# Designing a minibinder for E2 family protein E

A glutamate juts from a helix of the bacterial E2 family protein E, beside a methionine and a stretch of loop. This site is the target of a helical minibinder of 63 residues.

Target sequence: MLTDILLQEIAGLRDGGYKVELIEGDGFANIILDDYPLPPMYNKQSTRLLLRIPISYPNGNPDMFWTAPDLLCEDGRTPTNADSLEDHLGQQWRRFSWHPQGWNPSIGNLSMYLEFVNNGLARAVKSNQ

Starting binder: MSAKFRALFFGFRRFLRARRESGGSTAELFREYVRWLLRFADPDGRRASSLRADLRRIRRALQ

This is the structural model for those sequences.
Amino acid sequence: MLTDILLQEIAGLRDGGYKVELIEGDGFANIILDDYPLPPMYNKQSTRLLLRIPISYPNGNPDMFWTAPDLLCEDGRTPTNADSLEDHLGQQWRRFSWHPQGWNPSIGNLSMYLEFVNNGLARAVKSNQ
Amino acid sequence: MSAKFRALFFGFRRFLRARRESGGSTAELFREYVRWLLRFADPDGRRASSLRADLRRIRRALQ
């Protein structure tokens, strides 16, 4: 059963203009954002984005994020820390194994988590290694 | 106005409402919120300009 806090934050994302689907399963509130904008240097301008929110949210924070499986750097490389493909919700996804640090349950929210995602996407596409 | 900006705005508004009676001004609460957001989402400070520009716009929209 989802908390009022999470439902209010999802409503806020929808009000902001994101297309958000919510599917509960396996101890998670699975949130899919459609047409999520990507930074430069990917092979697409937007992607499906999956967040898997623990039912203990906000005491449990989300971790990692998932995109369309065919999301790659424009030069054909897989993005950094995103080699794995996983099945979730009857679909295949590319897992970005990026891990947040310093989550504060009393302050943290999904818009902050999306900024973590944005930073991860921007870093993952760059070839700093 | 982008969905990213609006989501940031709604996130701060909810934080503000939760702490409205705490005795802090909107400016003080915004500074606290921004400090946590930047440490969480951009700990190395490398992604600064777009996010910081959005945060300045939010501050103006609130007061």
């Amino acid at each position: 059963m989802l908390t009022d806090i999470l439902l209010q934050e999802i409503a806020g994302l929808r009000d902001g203009g994101y297309k958000v689907e919510l599917i509960e399963g396996d101890g998670f509130a699975n949130i899919i954002l459609d047409d999520y904008p990507l930074p430069p240097m990917y092979n697409k301008q937007s992607t499906r984005l999956l967040l898997r929110i623990p039912i203990s949210y906000p005491n449990g924070n989300p971790d990692m994020f998932w995109t369309a499986p065919d999301l790659l750097c424009e030069d054909g490389r897989t993005p950094t820390n995103a080699d794995s493909l996983e099945d979730h919700l009857g679909q295949q996804w590319r897992r970005f194994s990026w891990h947040p640090q310093g989550w504060n349950p009393s302050i943290g929210n999904l818009s902050m988590y999306l900024e973590f995602v944005n930073n991860g996407l921007a870093r993952a596409v760059k070839s700093n290694q | 106005m982008s969905a990213k900006f609006r989501a940031l705005f709604f996130g701060f508004r909810r934080f503000l409402r939760a702490r409205r009676e705490s005795g802090g001004s909107t400016a003080e609460l915004f500074r606290e919120y921004v400090r946590w957001l930047l440490r969480f989402a951009d700990p190395d400070g490398r992604r600064a300009s777009s996010l910081r520009a959005d945060l300045r716009r939010i501050r103006r929209a609130l007061q």

Structures and outcomes alike are computed, with nothing measured in a laboratory. Each candidate makes several changes to the incumbent, the best design so far, and is compared with it. Because the changes come together, explanations are inferences.

## Alanine in place of Leu8, tyrosine in place of Phe10

What follows from trimming one first-helix side chain and adding a hydroxyl to another?

Result: Computed binding goes down sharply, and no reliable pose emerges. In the incumbent, Leu8 rests against target Glu115, and Phe10 against target Gly12 and Asp15. Alanine may leave a gap, or the hydroxyl may fit poorly.

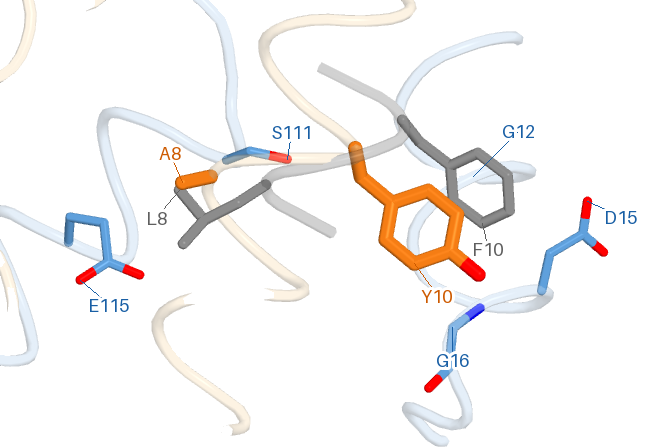
Binder positions 8 and 10 change to alanine and tyrosine near target Gly12, Asp15 and Glu115, with old side chains gray, new ones orange and target residues blue. Only one of the repeated predictions is pictured each time, with dashes for its possible hydrogen bonds; only those that persist from model to model count as bonds in the text.

## Aspartate in place of Lys4, glutamine of Arg6, threonine of Ala7, glutamine of Gly11

How does the first helix take less positive charge and more bulk?

Result: The candidate comes out far behind in the prediction, with its placement unresolved. Aspartate would put a negative charge beside target Glu115. The incumbent's Ala7 and Gly11 lie close to target Ser111, where larger side chains may hold the helix away.

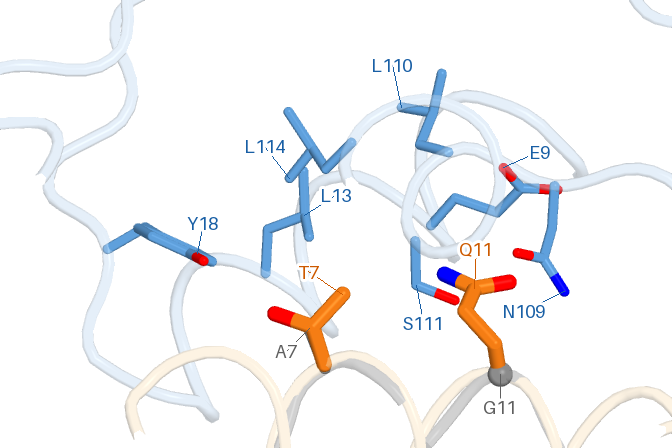
Threonine at binder position 7 and glutamine at 11, overlaid on the earlier pose, near target Tyr18, Asn109 and Ser111.

## Proline in place of Ser2, leucine of Arg19, lysine of Arg47

What happens when two arginines go and a proline arrives near the chain's start?

Result: The predicted effect is strongly negative, leaving no dependable pose. Leucine cannot reproduce Arg19's hydrogen bond to the backbone of target Ser106. Lysine keeps the charge that pairs Arg47 with target Glu115, but has a different reach.

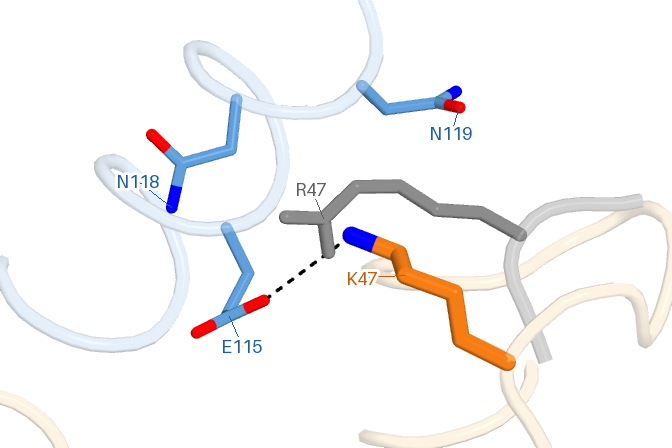
Lysine at binder position 47, near target Glu115, Asn118 and Asn119.

## Leucine in place of Ala3, proline in place of Ala41

How do two helical alanines respond to replacement?

Result: The pair is predicted to weaken binding greatly, and the model cannot settle on a complex. Leucine may crowd target Gly17 and Tyr18. Proline could distort the second helix where Ala41's backbone hydrogen-bonds to target Asn119.

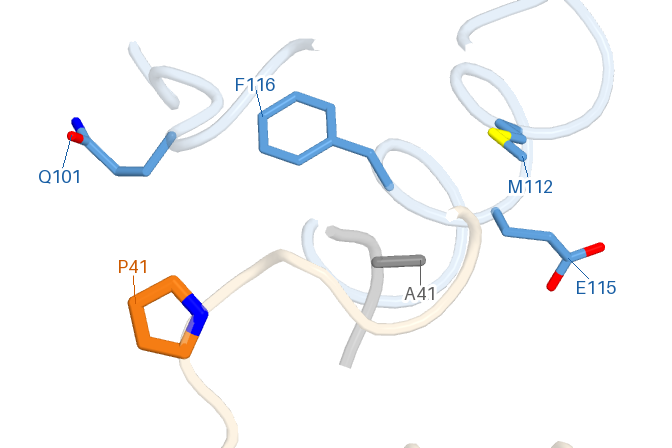
Proline at binder position 41, overlaid on the earlier pose, near target Met112, Glu115 and Phe116.

## Arginine in place of Lys4, leucine of Tyr33, isoleucine of Phe40

Can aliphatic side chains stand in for two rings, alongside a swap of basic residues?

Result: Computed binding falls steeply, with no trustworthy pose. The incumbent's Phe40 nestles among target Pro100, Trp103, Met112, Tyr113 and Phe116, a hydrophobic patch that isoleucine may fill poorly. Leucine also lacks Tyr33's ability to hydrogen-bond to target Asn109.

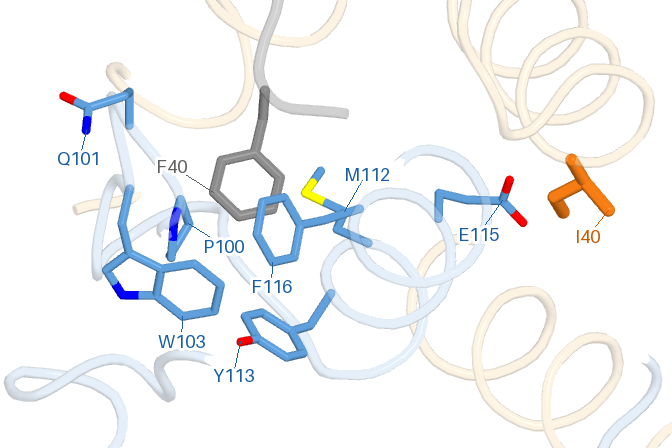
Isoleucine at binder position 40, overlaid on the earlier pose, near target Pro100, Trp103, Met112 and Tyr113.

## Asparagine in place of Ser2, leucine of Ala3, tyrosine of Leu8

What does extra bulk do early in the binder?

Result: It is expected to reduce affinity greatly, and the binder's position becomes uncertain. Ser2 only grazes the target, so crowding by Leu3 at target Tyr18, or by Tyr8 at target Glu115, seems likelier.

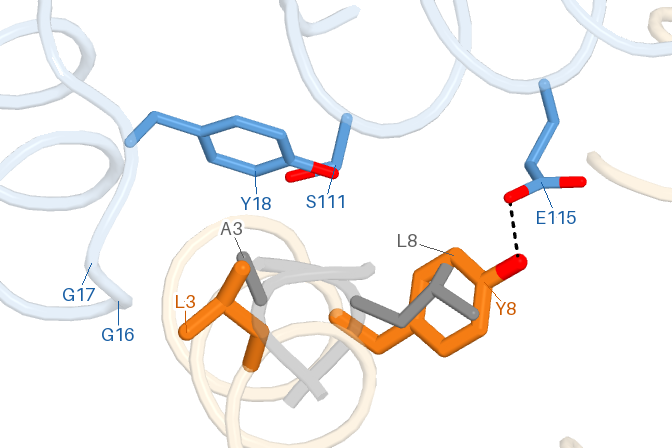
Leucine at binder position 3 and tyrosine at 8, near target Gly17, Tyr18 and Glu115.

## Tyrosine in place of Ala3, isoleucine of Phe15, phenylalanine of Glu32

What comes of redistributing aromatic rings over the first two helices?

Result: This candidate trails far behind in the prediction and has no clear pose. The incumbent's Phe15 lies against target Ile107, which Glu32 only brushes. Isoleucine may cover that greasy side chain less well, while tyrosine may overfill position 3.

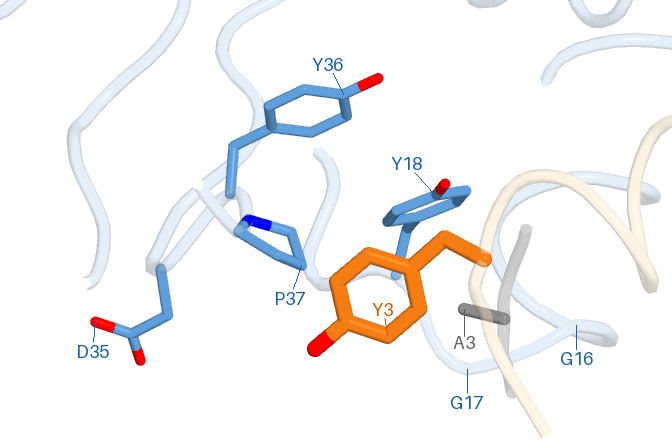
Tyrosine at binder position 3, overlaid on the earlier pose, near target Gly17, Tyr18 and Pro37.

## Threonine in place of both Arg14 and Tyr33

How does a short polar side chain serve in each of the first two helices?

Result: The predicted effect is large and negative, without a credible pose. Threonine is probably too short to reach target Gln8 and Glu9 as Arg14 does, or to cover target Met112 as Tyr33 does. Its branching also suits helices poorly.

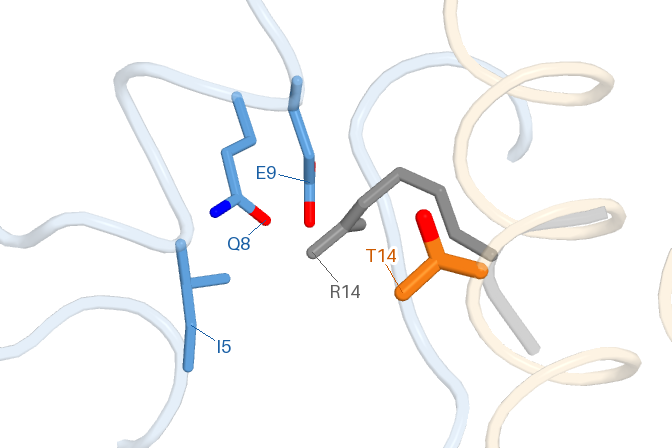
Threonine at binder position 14, overlaid on the earlier pose, near target Ile5, Gln8 and Glu9.

## Valine in place of Ala3, alanine of Leu37, valine of Ala41

What if two small helical residues grow while a larger one shrinks?

Result: Computed binding drops a long way. Val3 keeps target Tyr18 but loses target Gly17. Ala37 still touches target Met112 but no longer reaches target Glu115, while Val41 touches both. Thinner packing at 37 may contribute, though these modest shifts hardly explain so large a drop.

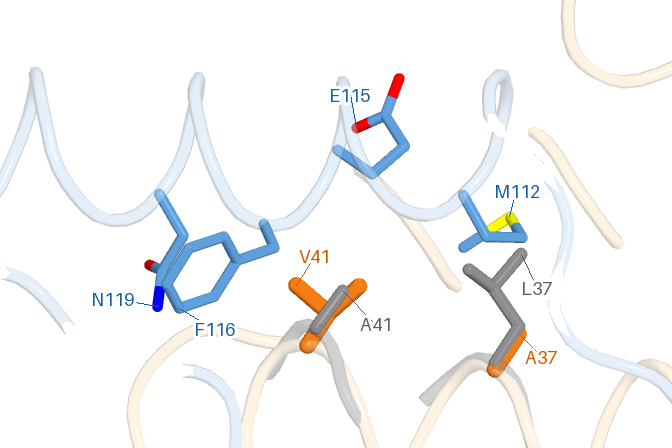
Alanine at binder position 37 and valine at 41, near target Met112, Glu115 and Asn119.

## Histidine in place of Ala3, phenylalanine in place of Leu8

How do two new rings fare on the first helix?

Result: They come out behind in the prediction. His3 adds a hydrogen bond to the backbone of target Gly16, but Phe8 leaves target Glu115 and merely skims target Ser111. Binder Lys4 also loses its packing on the glutamate, and these losses may outweigh the new bond.

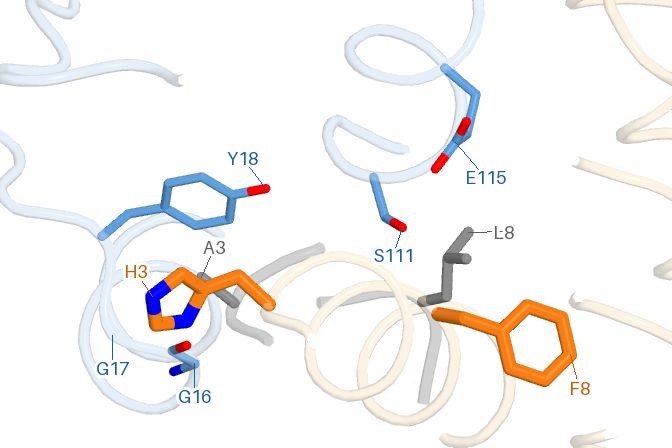
Histidine at binder position 3 and phenylalanine at 8, near target Gly16, Tyr18, Ser111 and Glu115.

## Methionine in place of Arg14, arginine in place of Ala18

What happens when an arginine effectively moves one turn along the first helix?

Result: The move is predicted to strengthen binding, and this candidate becomes the incumbent. Met14 gives up the salt bridge to target Glu9 and packs against target Gln8 instead of hydrogen-bonding to it. Arg18 reaches the backbone of target Pro105 and Ser106, where alanine made no lasting contact. Loop carbonyls are natural partners for arginine, which may explain the gain. Binder Lys4 also forms a salt bridge with target Glu115.

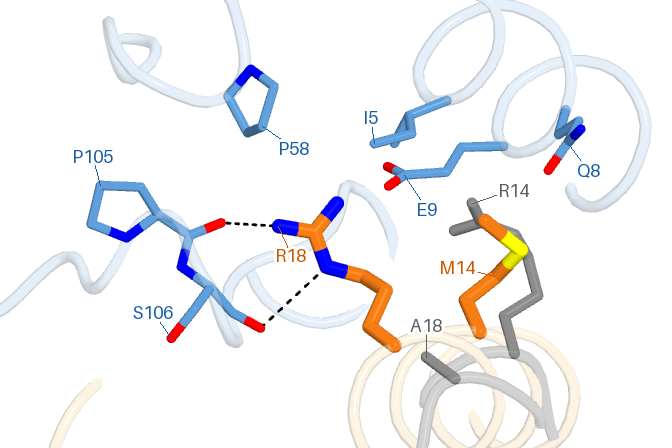
Methionine at binder position 14 and arginine at 18, near target Gln8, Glu9, Pro105 and Ser106.

## Serine in place of Gly11, proline of Arg47, alanine of Leu51

What follows from giving a glycine a side chain and shortening two later residues?

Result: Computed binding goes down heavily, and no firm pose remains. Gly11's backbone now hydrogen-bonds to target Asn109, an approach that even serine may obstruct. Arg47's packing on target Asn119 and Leu51's on target Glu115 are also at stake.

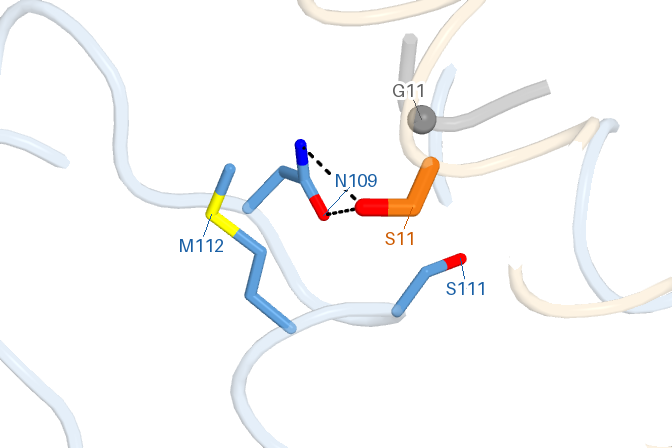
Serine at binder position 11, near target Asn109, Ser111 and Met112.

## Proline in place of Ala3, serine of Lys4, valine of both Phe10 and Ala41

How do compact side chains serve across the first two helices?

Result: The candidate comes out ahead in the prediction and takes over as incumbent. Pro3 shifts from target Gly17 and Tyr18 to target Pro37 and Asn118. Ser4 replaces the salt bridge to target Glu115 with a hydrogen bond. Val10 meets target Leu13 and Ser111, where phenylalanine touched target Gln8 and Gly12.

Smaller side chains at 4 and 10 may let the helix reseat, since binder Ala7 gains contacts with target Tyr18 and Leu114. Val41 keeps alanine's contacts and also appeared in a losing candidate, so its contribution is unclear.

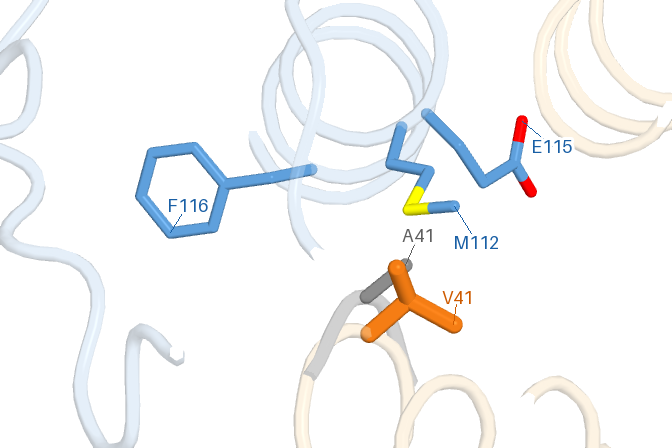
Valine at binder position 41, near target Met112, Glu115 and Phe116.

## Alanine in place of Pro3, tyrosine of Asp42, alanine of Leu51

What comes of restoring position 3, putting a ring in a loop and trimming the third helix?

Result: These changes are expected to enhance affinity, and all pass into the new incumbent. Ala3 keeps proline's contacts, and position 51 hardly meets the target either way. Asp42 had no stable partner, whereas Tyr42 hydrogen-bonds to target Glu115 and lies against target Asn119. Trading a negative charge for a donor near the glutamate is the likeliest benefit, even though binder Arg47 loses its salt bridge there.

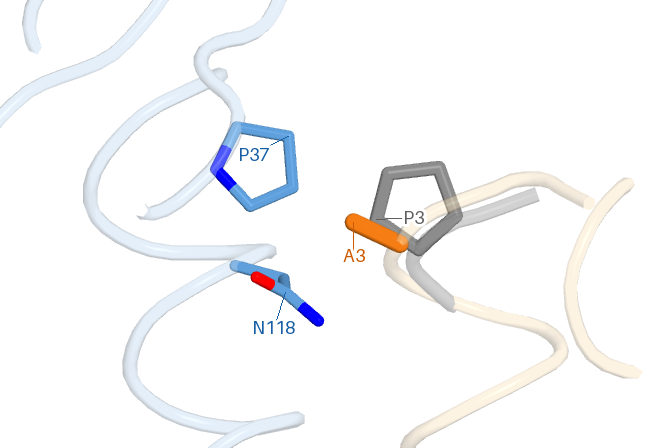
Alanine at binder position 3, near target Pro37 and Asn118.

## Tyrosine in place of Arg6, methionine of Ala7, valine of Ala51

What does more hydrophobic surface on the first and third helices bring?

Result: The predicted effect is markedly negative. Tyr6 keeps a hydrogen bond to the backbone of target Gly16 but leaves target Tyr18, and Val51 makes no lasting contact. Met7 packs broadly, yet loses its backbone bond to target Tyr18. Binder Ala3 and Ser4 lose their contacts too, suggesting that added bulk pries the helix's start away.

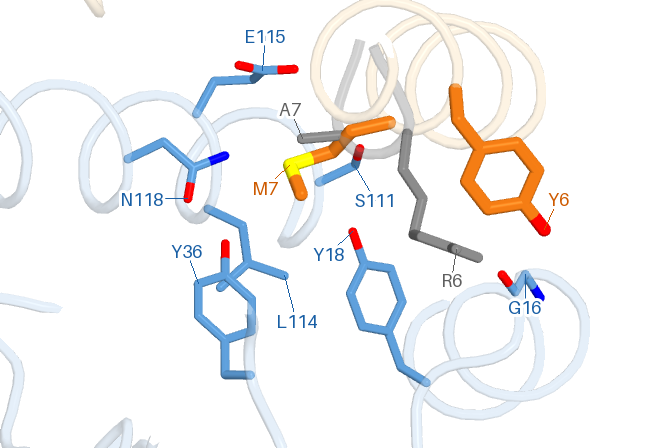
Tyrosine at binder position 6 and methionine at 7, near target Gly16, Tyr18, Ser111 and Leu114.

## Asparagine in place of both Ser4 and Ala51, aspartate of Tyr33, histidine of Arg47

How does the binder respond to polar replacements along its length?

Result: They are predicted to weaken binding substantially. Asn4 touches target Glu115 without serine's hydrogen bond, and binder Tyr42 loses its own bond there. Asp33 leaves target Met112 and sets a charge against target Ile107, probably a poor match. His47 and Asn51 find no steady partners.

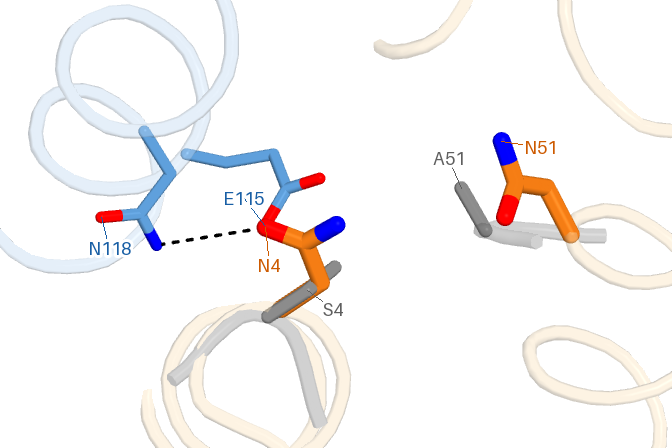
Asparagines at binder positions 4 and 51, near target Glu115 and Asn118.

## Isoleucine in place of Leu8, valine of Leu37, serine of Ala48

Does branching nearer the backbone matter, together with a serine in the third helix?

Result: Computed binding goes far down. Ile8 turns from target Glu115 to target Met112, Val37 stays on that methionine, and position 48 remains off the interface. Binder Ala3 loses target Pro37 and Asn118, and Arg6 its bond to target Gly16, hinting that the new shapes unseat the first helix.

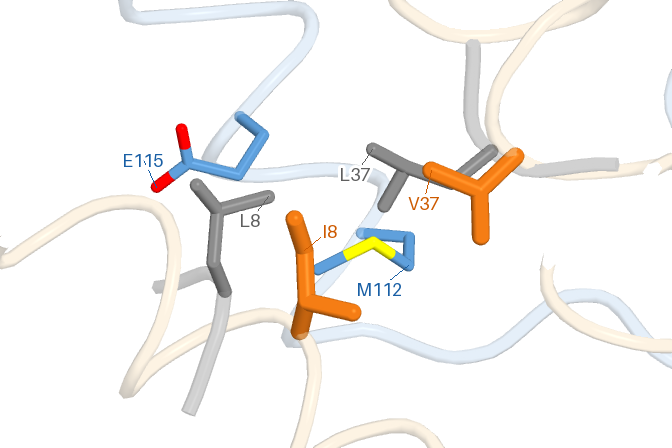
Isoleucine at binder position 8 and valine at 37, near target Met112 and Glu115.

## What this target wants from a binder

The best design overall carries Ser4, Val10, Met14, Arg18, Val41, Tyr42 and Ala51. It comes out far ahead of the start in the prediction, with a confidently modelled interface.

Final binder: MSASFRALFVGFRMFLRRRRESGGSTAELFREYVRWLLRFVYPDGRRASSARADLRRIRRALQ

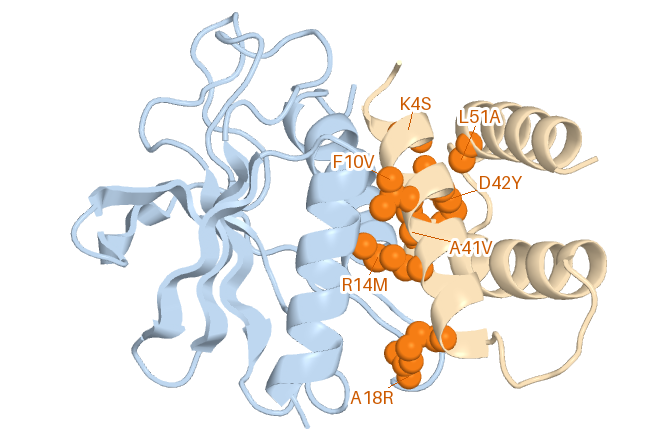
The whole final complex, with the target pale blue, the binder pale orange and side chains that differ from the start as orange spheres.

The predictions favor a first helix that lies close to the target. Small residues at binder positions 3, 7 and 11 let its backbone hydrogen-bond to target Asn118, Tyr18, Ser111 and Asn109. Compact Val10 and flexible Met14 pack alongside, and Arg6 bonds to the backbone of target Gly16. Arg18 arrives with a predicted gain but has no steady contact in the final model.

Around target Glu115, they favor neutral donors, Ser4 and Tyr42, with packing from Leu8 and Val41. Target Met112 and the neighboring loop suit hydrophobic cover from binder Phe15, Tyr33, Trp36, Leu37 and Phe40.

The predictions disfavor bulk at binder positions 3, 7 and 11, replacing Leu8, shrinking Tyr33, Leu37 or Phe40, proline at 41, and negative charge beside target Glu115. Each preference rests on combined changes, so none is established for a single position.